Antibody variants against an acidic patch of a ParB/Sulfiredoxin domain

A surface crowded with carboxylates is awkward to bind, because covering it strips water from charged groups that then need new partners. The site on this bacterial ParB/Sulfiredoxin domain-containing protein poses that problem, with aspartates and glutamates spread over helices and loops among polar and aromatic neighbors.

Target sequence: MRKQYHFRQVGEDTYIWDVHYLVELSRDFPIEEVLLSDIQELNEAYWFPDTHPTTQQMIEHFQLIQQADLSYPIILSADGRVMDGMHRVAKAKLLDHLTIKAVRFEITPPANFINIDEDDLDYAD

Starting antibody Fv: VH: QVQLVQSGAEVKKPGASVKVSCKAFGYQDTRAKIHWVRQAPGQGLEWVGWIAMFRNDTNYAQKFQGRVTMTRDTSISTAYMELSRLRSDDTAVYYCARFDPTKKAFDIWGQGTMVTVSS VL: DIQMTQSPSSVSASVGDRVTIACRASESIDKKLNWYQQRPGKAPQLLIYAADNLESGVPSRFSGSGSGTDFTLTINSLQPEDFATYYCQQRTNGKSTFGGGTKLEIK

All structures and binding outcomes here are computed, not measured. Antibody residues carry HC or LC for the heavy or light chain, and residues without a prefix belong to the target. Numbering is sequential along each chain. Each mutant is built on the baseline, the best design so far.

Problem. LC R91, in CDR-L3, forms a salt bridge with D120, rests against D119 and hydrogen-bonds to its backbone. How would binding shift with LC R91G?

Solution. It is predicted to weaken, so the baseline stays. The mutant cannot be placed reliably on the target. Glycine removes the charge and loosens the loop, and either could be costly in this design.

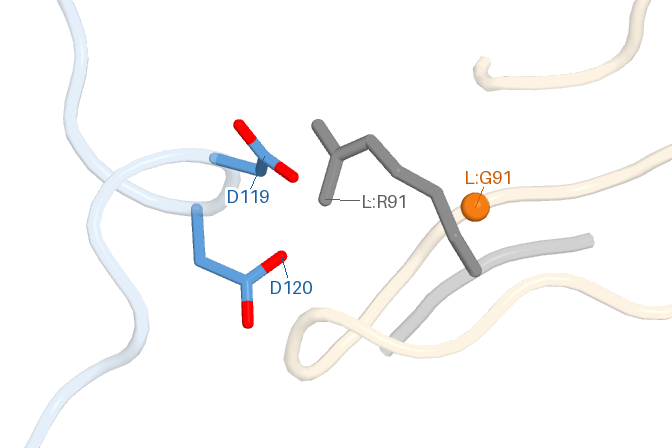
LC R91G beside D119 and D120, with the old side chain gray, the new one orange and target residues blue. In every panel, a dashed line is a polar contact in that particular model; the description keeps to bonds found in a majority of the models.

Problem. HC T30, in CDR-H1, lies against Q57. How should HC T30D rank against the baseline?

Solution. Above it in predicted binding, and the swap is carried forward. Aspartate hydrogen-bonds to Q57 and H61 and meets F48. These bonds from a short, strong acceptor probably outweigh repulsion from nearby E60.

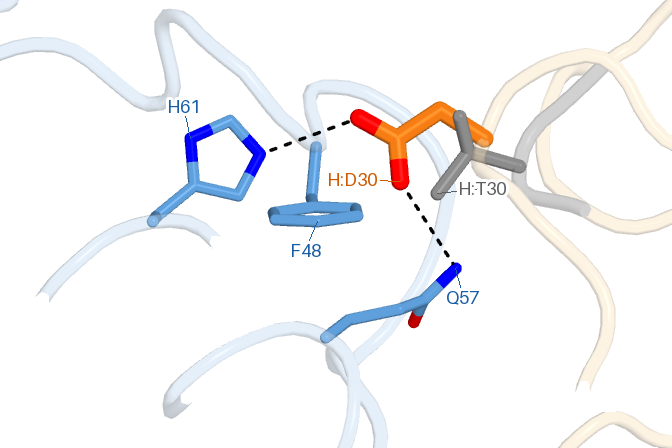
HC T30D with target F48, Q57 and H61.

Problem. HC Y27, in CDR-H1, touches Q56 and hydrogen-bonds to E60, while LC N93 and LC G94, in CDR-L3, bond to D120 through their backbones. Does a mutant with HC Y27D, LC N93T and LC G94A bind worse than the baseline?

Solution. Yes, far worse by prediction, with no dependable model of the complex. Placing an acid near E60 or reshaping the light-chain loop could each be responsible.

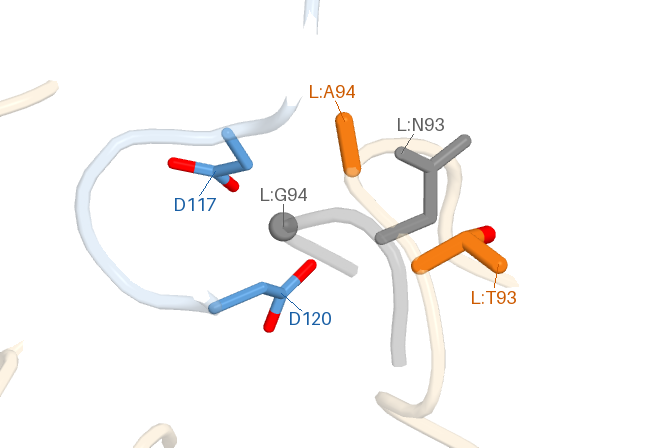
LC G94A and LC N93T near target D117 and D120.

Problem. HC D30 engages F48, Q57 and H61, and HC F99, in CDR-H3, leans on D119. How would binding shift with HC D30I and HC F99K?

Solution. It would likely weaken greatly, and the new contacts are uncertain. Isoleucine cannot make the aspartate's hydrogen bonds, and lysine, though complementary in charge to D119, may fill the ring's space poorly.

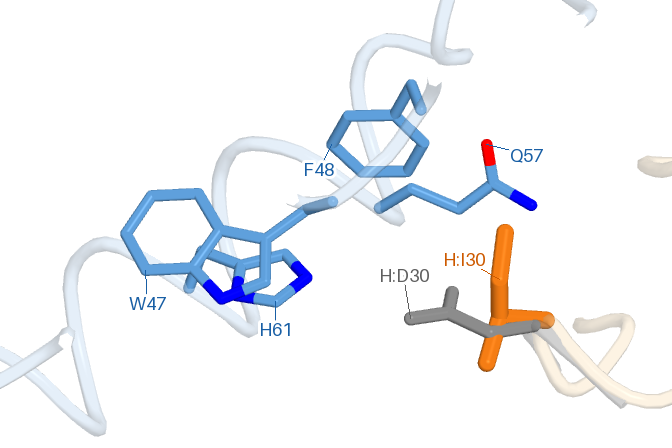
HC D30I among target W47, F48, Q57 and H61.

Problem. HC F54, in CDR-H2, sits against Q57, as HC F99 does against D119. Where should HC F54T with HC F99R rank?

Solution. Far below the baseline in the prediction, which settles on no clear binding geometry. Losing both flat aromatic faces may cost more than an added positive charge can repay.

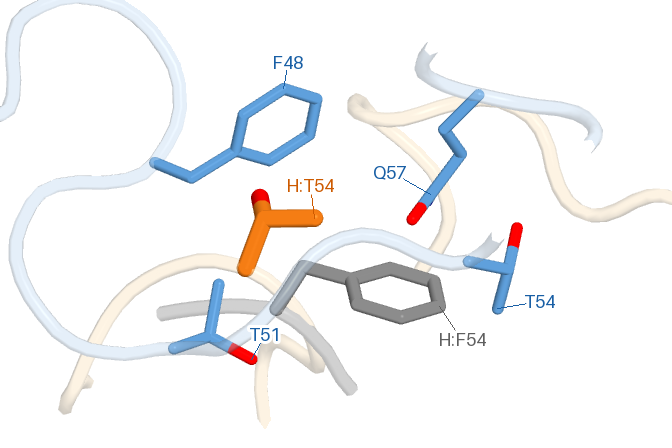
HC F54T with target F48, T51, T54 and Q57.

Problem. HC N56, in CDR-H2, holds D50 through backbone and side-chain hydrogen bonds, and LC R91 engages D119 and D120. Is HC N56R with LC R91K worse than the baseline?

Solution. Yes, it is predicted to be worse, and its placement is unreliable. Arginine may be too long for the asparagine's spot, while lysine keeps the charge of LC R91 without its broad hydrogen-bonding head.

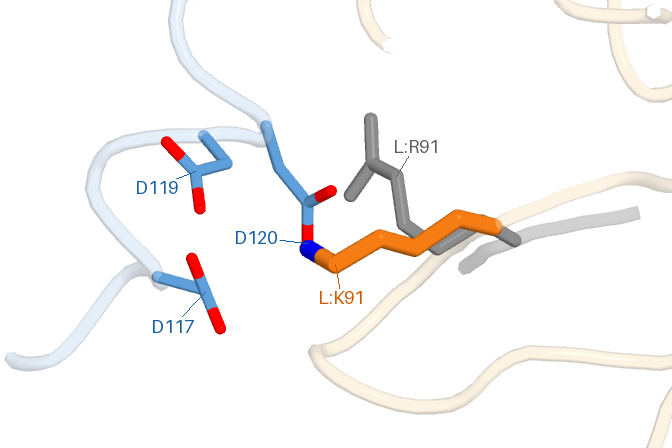
LC R91K near target D117, D119 and D120.

Problem. HC F54 touches Q57, and its neighbor HC R55 forms a salt bridge with E118. How would binding respond to HC F54Y and HC R55K?

Solution. It would probably weaken sharply. No trustworthy structure shows why. Both swaps are conservative, which suggests that this part of CDR-H2 is sensitive to exact shape, though either swap could dominate.

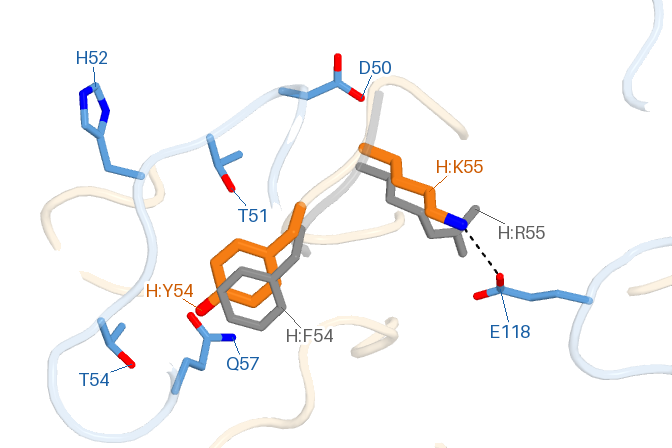
HC F54Y and HC R55K with target D50, T51, Q57 and E118.

Problem. HC F54 meets Q57, HC K104 in CDR-H3 bonds to the backbone of D119 and L121, and LC R91 engages D119 and D120. How should HC F54N, HC K104R and LC R91H rank together?

Solution. Far below the baseline in computed binding, without a well-defined complex. Asparagine gives up the ring, arginine is bulkier than lysine and histidine is mostly neutral, so several causes are plausible.

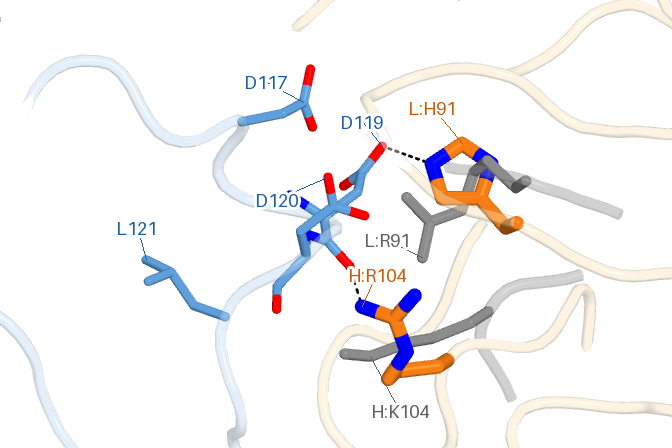
HC K104R and LC R91H beside target D117, D119, D120 and L121.

Problem. HC D29, in CDR-H1, only grazes Q57, and HC P101, in CDR-H3, hardly reaches D119. Is HC D29E with HC P101R worse than the baseline?

Solution. No, it is predicted to be far better, and both swaps are kept. HC R101 forms a salt bridge with D119 and lies against Y123, hydrogen-bonding to it as well. HC E29 remains peripheral, and HC R55 loses its bridge to E118. The contacts point to the new arginine, whose reach and charge suit this acidic stretch, but neither swap is tested alone.

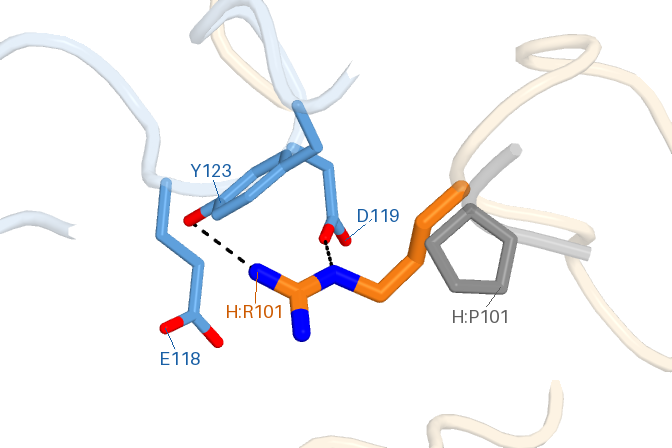
HC P101R with target E118, D119 and Y123.

Problem. In CDR-H1, HC Q28 now bonds to Q57 through its backbone, and HC R31 touches F7 and pairs with E118. LC R91 forms salt bridges with D117, D119 and D120. How would binding shift with HC Q28L, HC R31H and LC R91S?

Solution. It would probably strengthen, and this mutant becomes the baseline. HC L28 and LC S91 only brush the target, and HC H31 makes no lasting contact. Elsewhere HC R55 regains E118, HC T102 meets A124, and HC K33 loses its bridge to D117. These contacts do not readily explain the gain. With HC R101 present, the two removed arginines may have become dispensable.

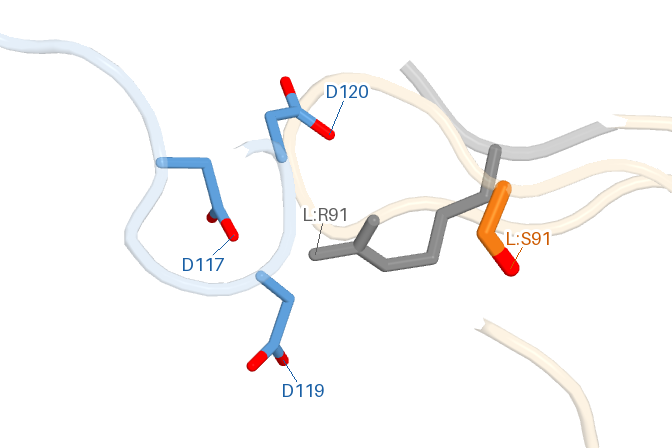
LC R91S near target D117, D119 and D120.

Problem. HC Y27 lies across Q56, Q57 and E60, HC D30 bonds to Q57 and H61, and HC T102, in CDR-H3, touches A124. Where should HC Y27N, HC D30N and HC T102A rank together?

Solution. Far below the baseline, as modelled. HC N27 keeps Q56 and bonds to E60, while HC A102 merely skims Y123. HC N30 stays against F48 but bonds to the W47 backbone in place of Q57 and H61. The new bonds apparently cannot make up for the lost ones and the reduced packing.

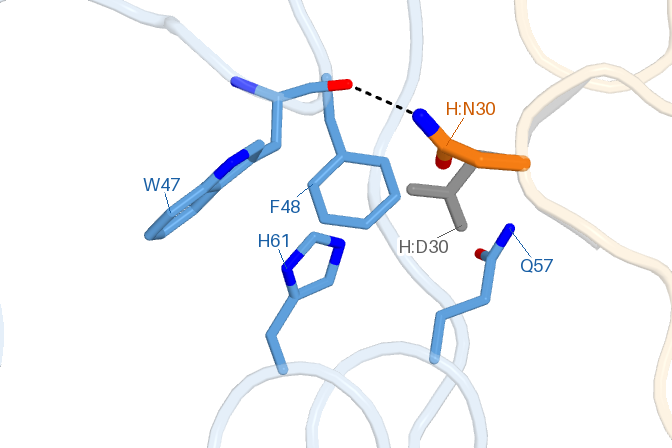
HC D30N among target W47, F48, Q57 and H61.

Problem. HC D30 bonds to Q57 and H61, HC F54 rests on Q57, and HC R55 pairs with E118. Is a mutant with HC D30S, HC F54T and HC R55H worse than the baseline?

Solution. Yes, it is expected to be much worse. HC S30 scarcely reaches F48 and Q57, HC T54 settles on T51, and HC H55 on D50. Hydrogen bonds appear from HC Y27 to E60 and from framework HC T74 to T51, but probably do not offset the looser hold on Q57, H61 and E118.

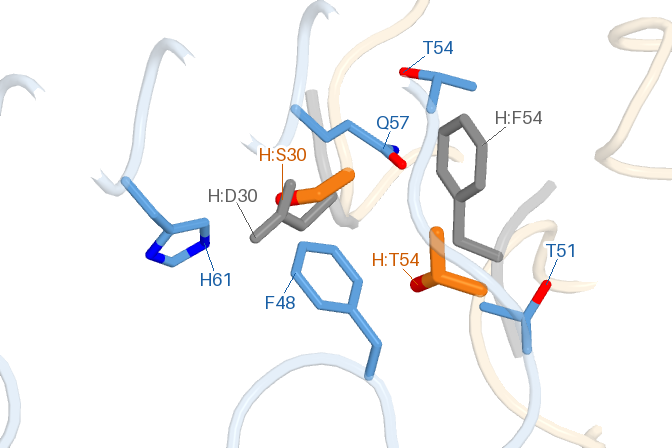
HC F54T and HC D30S with target F48, T51, Q57 and H61.

Problem. HC N56 contacts D50, HC R101 engages E118, D119 and Y123, and HC K104 bonds to the backbone of D119 and L121. How would binding shift with HC N56R, HC R101M and HC K104N?

Solution. It would likely fall steeply, and no credible arrangement emerges. CDR-H3 loses two positive charges facing the acidic stretch, which an arginine over in CDR-H2 is presumably ill placed to replace.

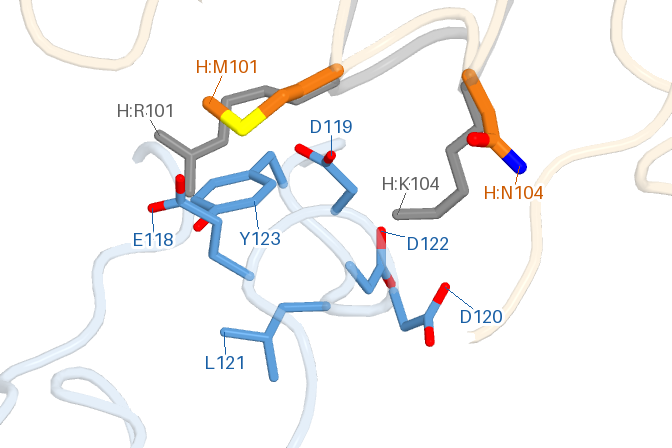
HC R101M and HC K104N along target E118 through Y123.

Problem. HC R101 pairs with E118 and D119 and bonds to Y123. In CDR-L3, LC T92 just reaches D120, and the LC G94 backbone bonds to D117. How should HC R101K, LC T92Q and LC G94R rank together?

Solution. Far below the baseline in predicted binding, with the contacts unresolved. Lysine may not span the partners that arginine's flat head reaches, and replacing glycine may strain the loop despite the added charge.

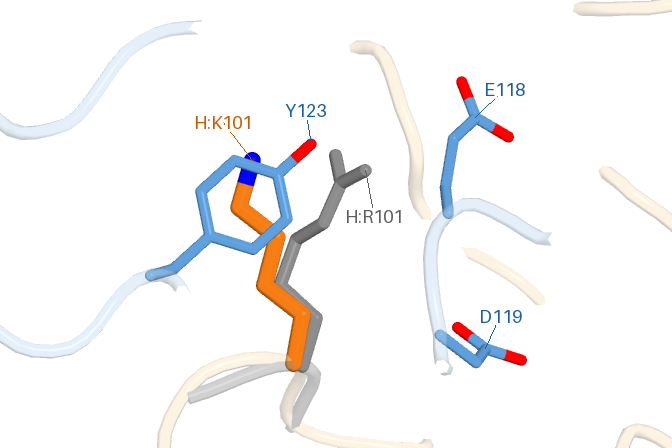
HC R101K with target E118, D119 and Y123.

Problem. HC R55 bridges to E118, and LC T92 lies at the fringe of D120. Is HC R55D with LC T92K worse than the baseline?

Solution. Yes, far worse in the computation. HC D55 sits close to D50 and E118, so repulsion is a likely cause, while LC K92 remains marginal. HC K33 also trades E118 for D117, and the backbone bond to D120 passes from LC N93 to LC G94.

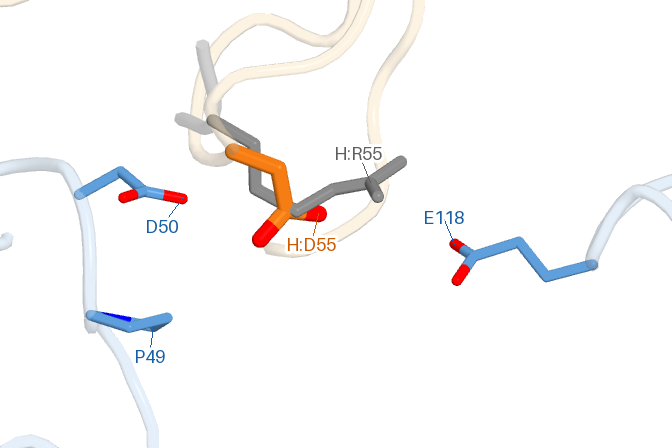
HC R55D near target P49, D50 and E118.

Problem. HC D30 contacts F48, Q57 and H61, and HC F99 lies against D119. How would binding change with HC D30Q and HC F99E?

Solution. It would probably weaken greatly, and the complex is too uncertain to read. Glutamine may overshoot the aspartate's partners, and glutamate would bring negative charge toward D119.

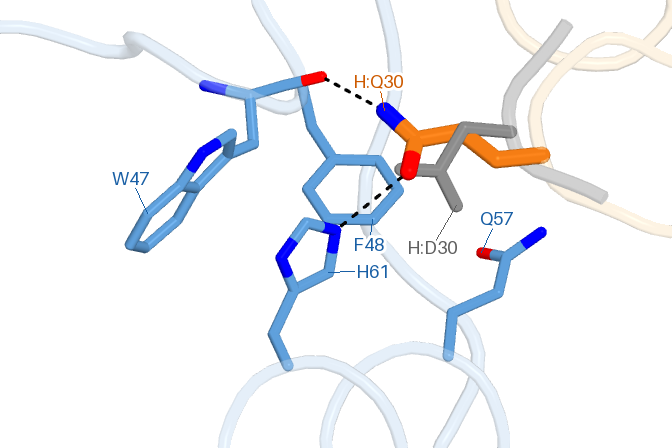
HC D30Q among target W47, F48, Q57 and H61.

Problem. The ring of HC F54 presses against Q57. Where should HC F54G alone rank?

Solution. Far below the baseline, by prediction. Glycine only brushes D50 and T51, HC D30 loses its bond to Q57, and HC N56 lets go of D50. New links form from HC K33 to D117, HC R72 to the D50 backbone and HC T74 to the H52 backbone, without rescuing it. This single swap shows that the phenylalanine matters, probably both for its own packing and for positioning its neighbors.

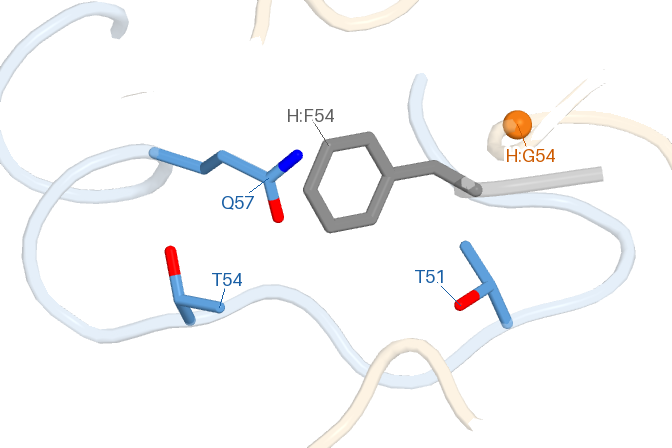
HC F54G with target T51, T54 and Q57.

The best design carries HC Q28L, HC D29E, HC T30D, HC R31H, HC P101R and LC R91S. It is predicted to bind far better than the start, and its interface is modelled with confidence.

Its sequence: VH: QVQLVQSGAEVKKPGASVKVSCKAFGYLEDHAKIHWVRQAPGQGLEWVGWIAMFRNDTNYAQKFQGRVTMTRDTSISTAYMELSRLRSDDTAVYYCARFDRTKKAFDIWGQGTMVTVSS VL: DIQMTQSPSSVSASVGDRVTIACRASESIDKKLNWYQQRPGKAPQLLIYAADNLESGVPSRFSGSGSGTDFTLTINSLQPEDFATYYCQQSTNGKSTFGGGTKLEIK

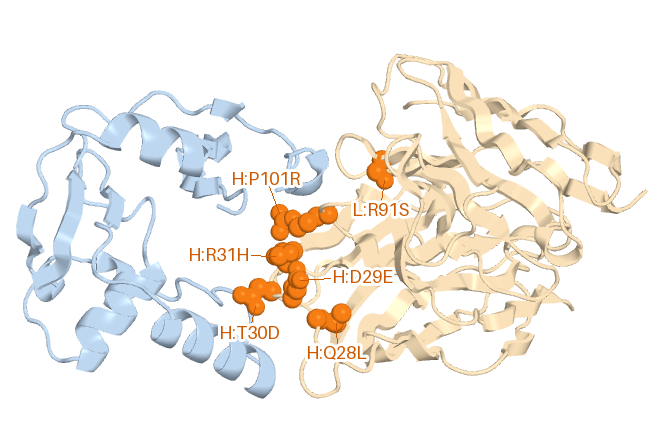
The whole final complex, with the target pale blue, the antibody pale orange and side chains that differ from the start as orange spheres.

Against the acidic run from D117 to D120, the predictions favor well-placed positive side chains: HC R101 reaching E118, D119 and Y123, supported by HC K33, HC R55 and HC K104. HC F99 lies against D119, and the backbones of LC N93 and LC G94 bond to D120 and D117. Placement seems to matter more than total charge, since the best design does without arginine at HC 31 and LC 91.

Around Q57, the predictions favor a short acceptor, HC D30, bonding to Q57 and H61, and a phenyl ring at HC 54. Single swaps support both choices. HC Y27 adds aromatic packing, and HC N56 holds D50.

The predictions argue against removing the ring of HC F54. On the less direct evidence of combined swaps, they also disfavor acids at HC 27, HC 55 or HC 99, positive charge in place of HC F99 or HC N56, larger residues at LC G94, and replacing HC D30 or HC R101, even with a close chemical relative.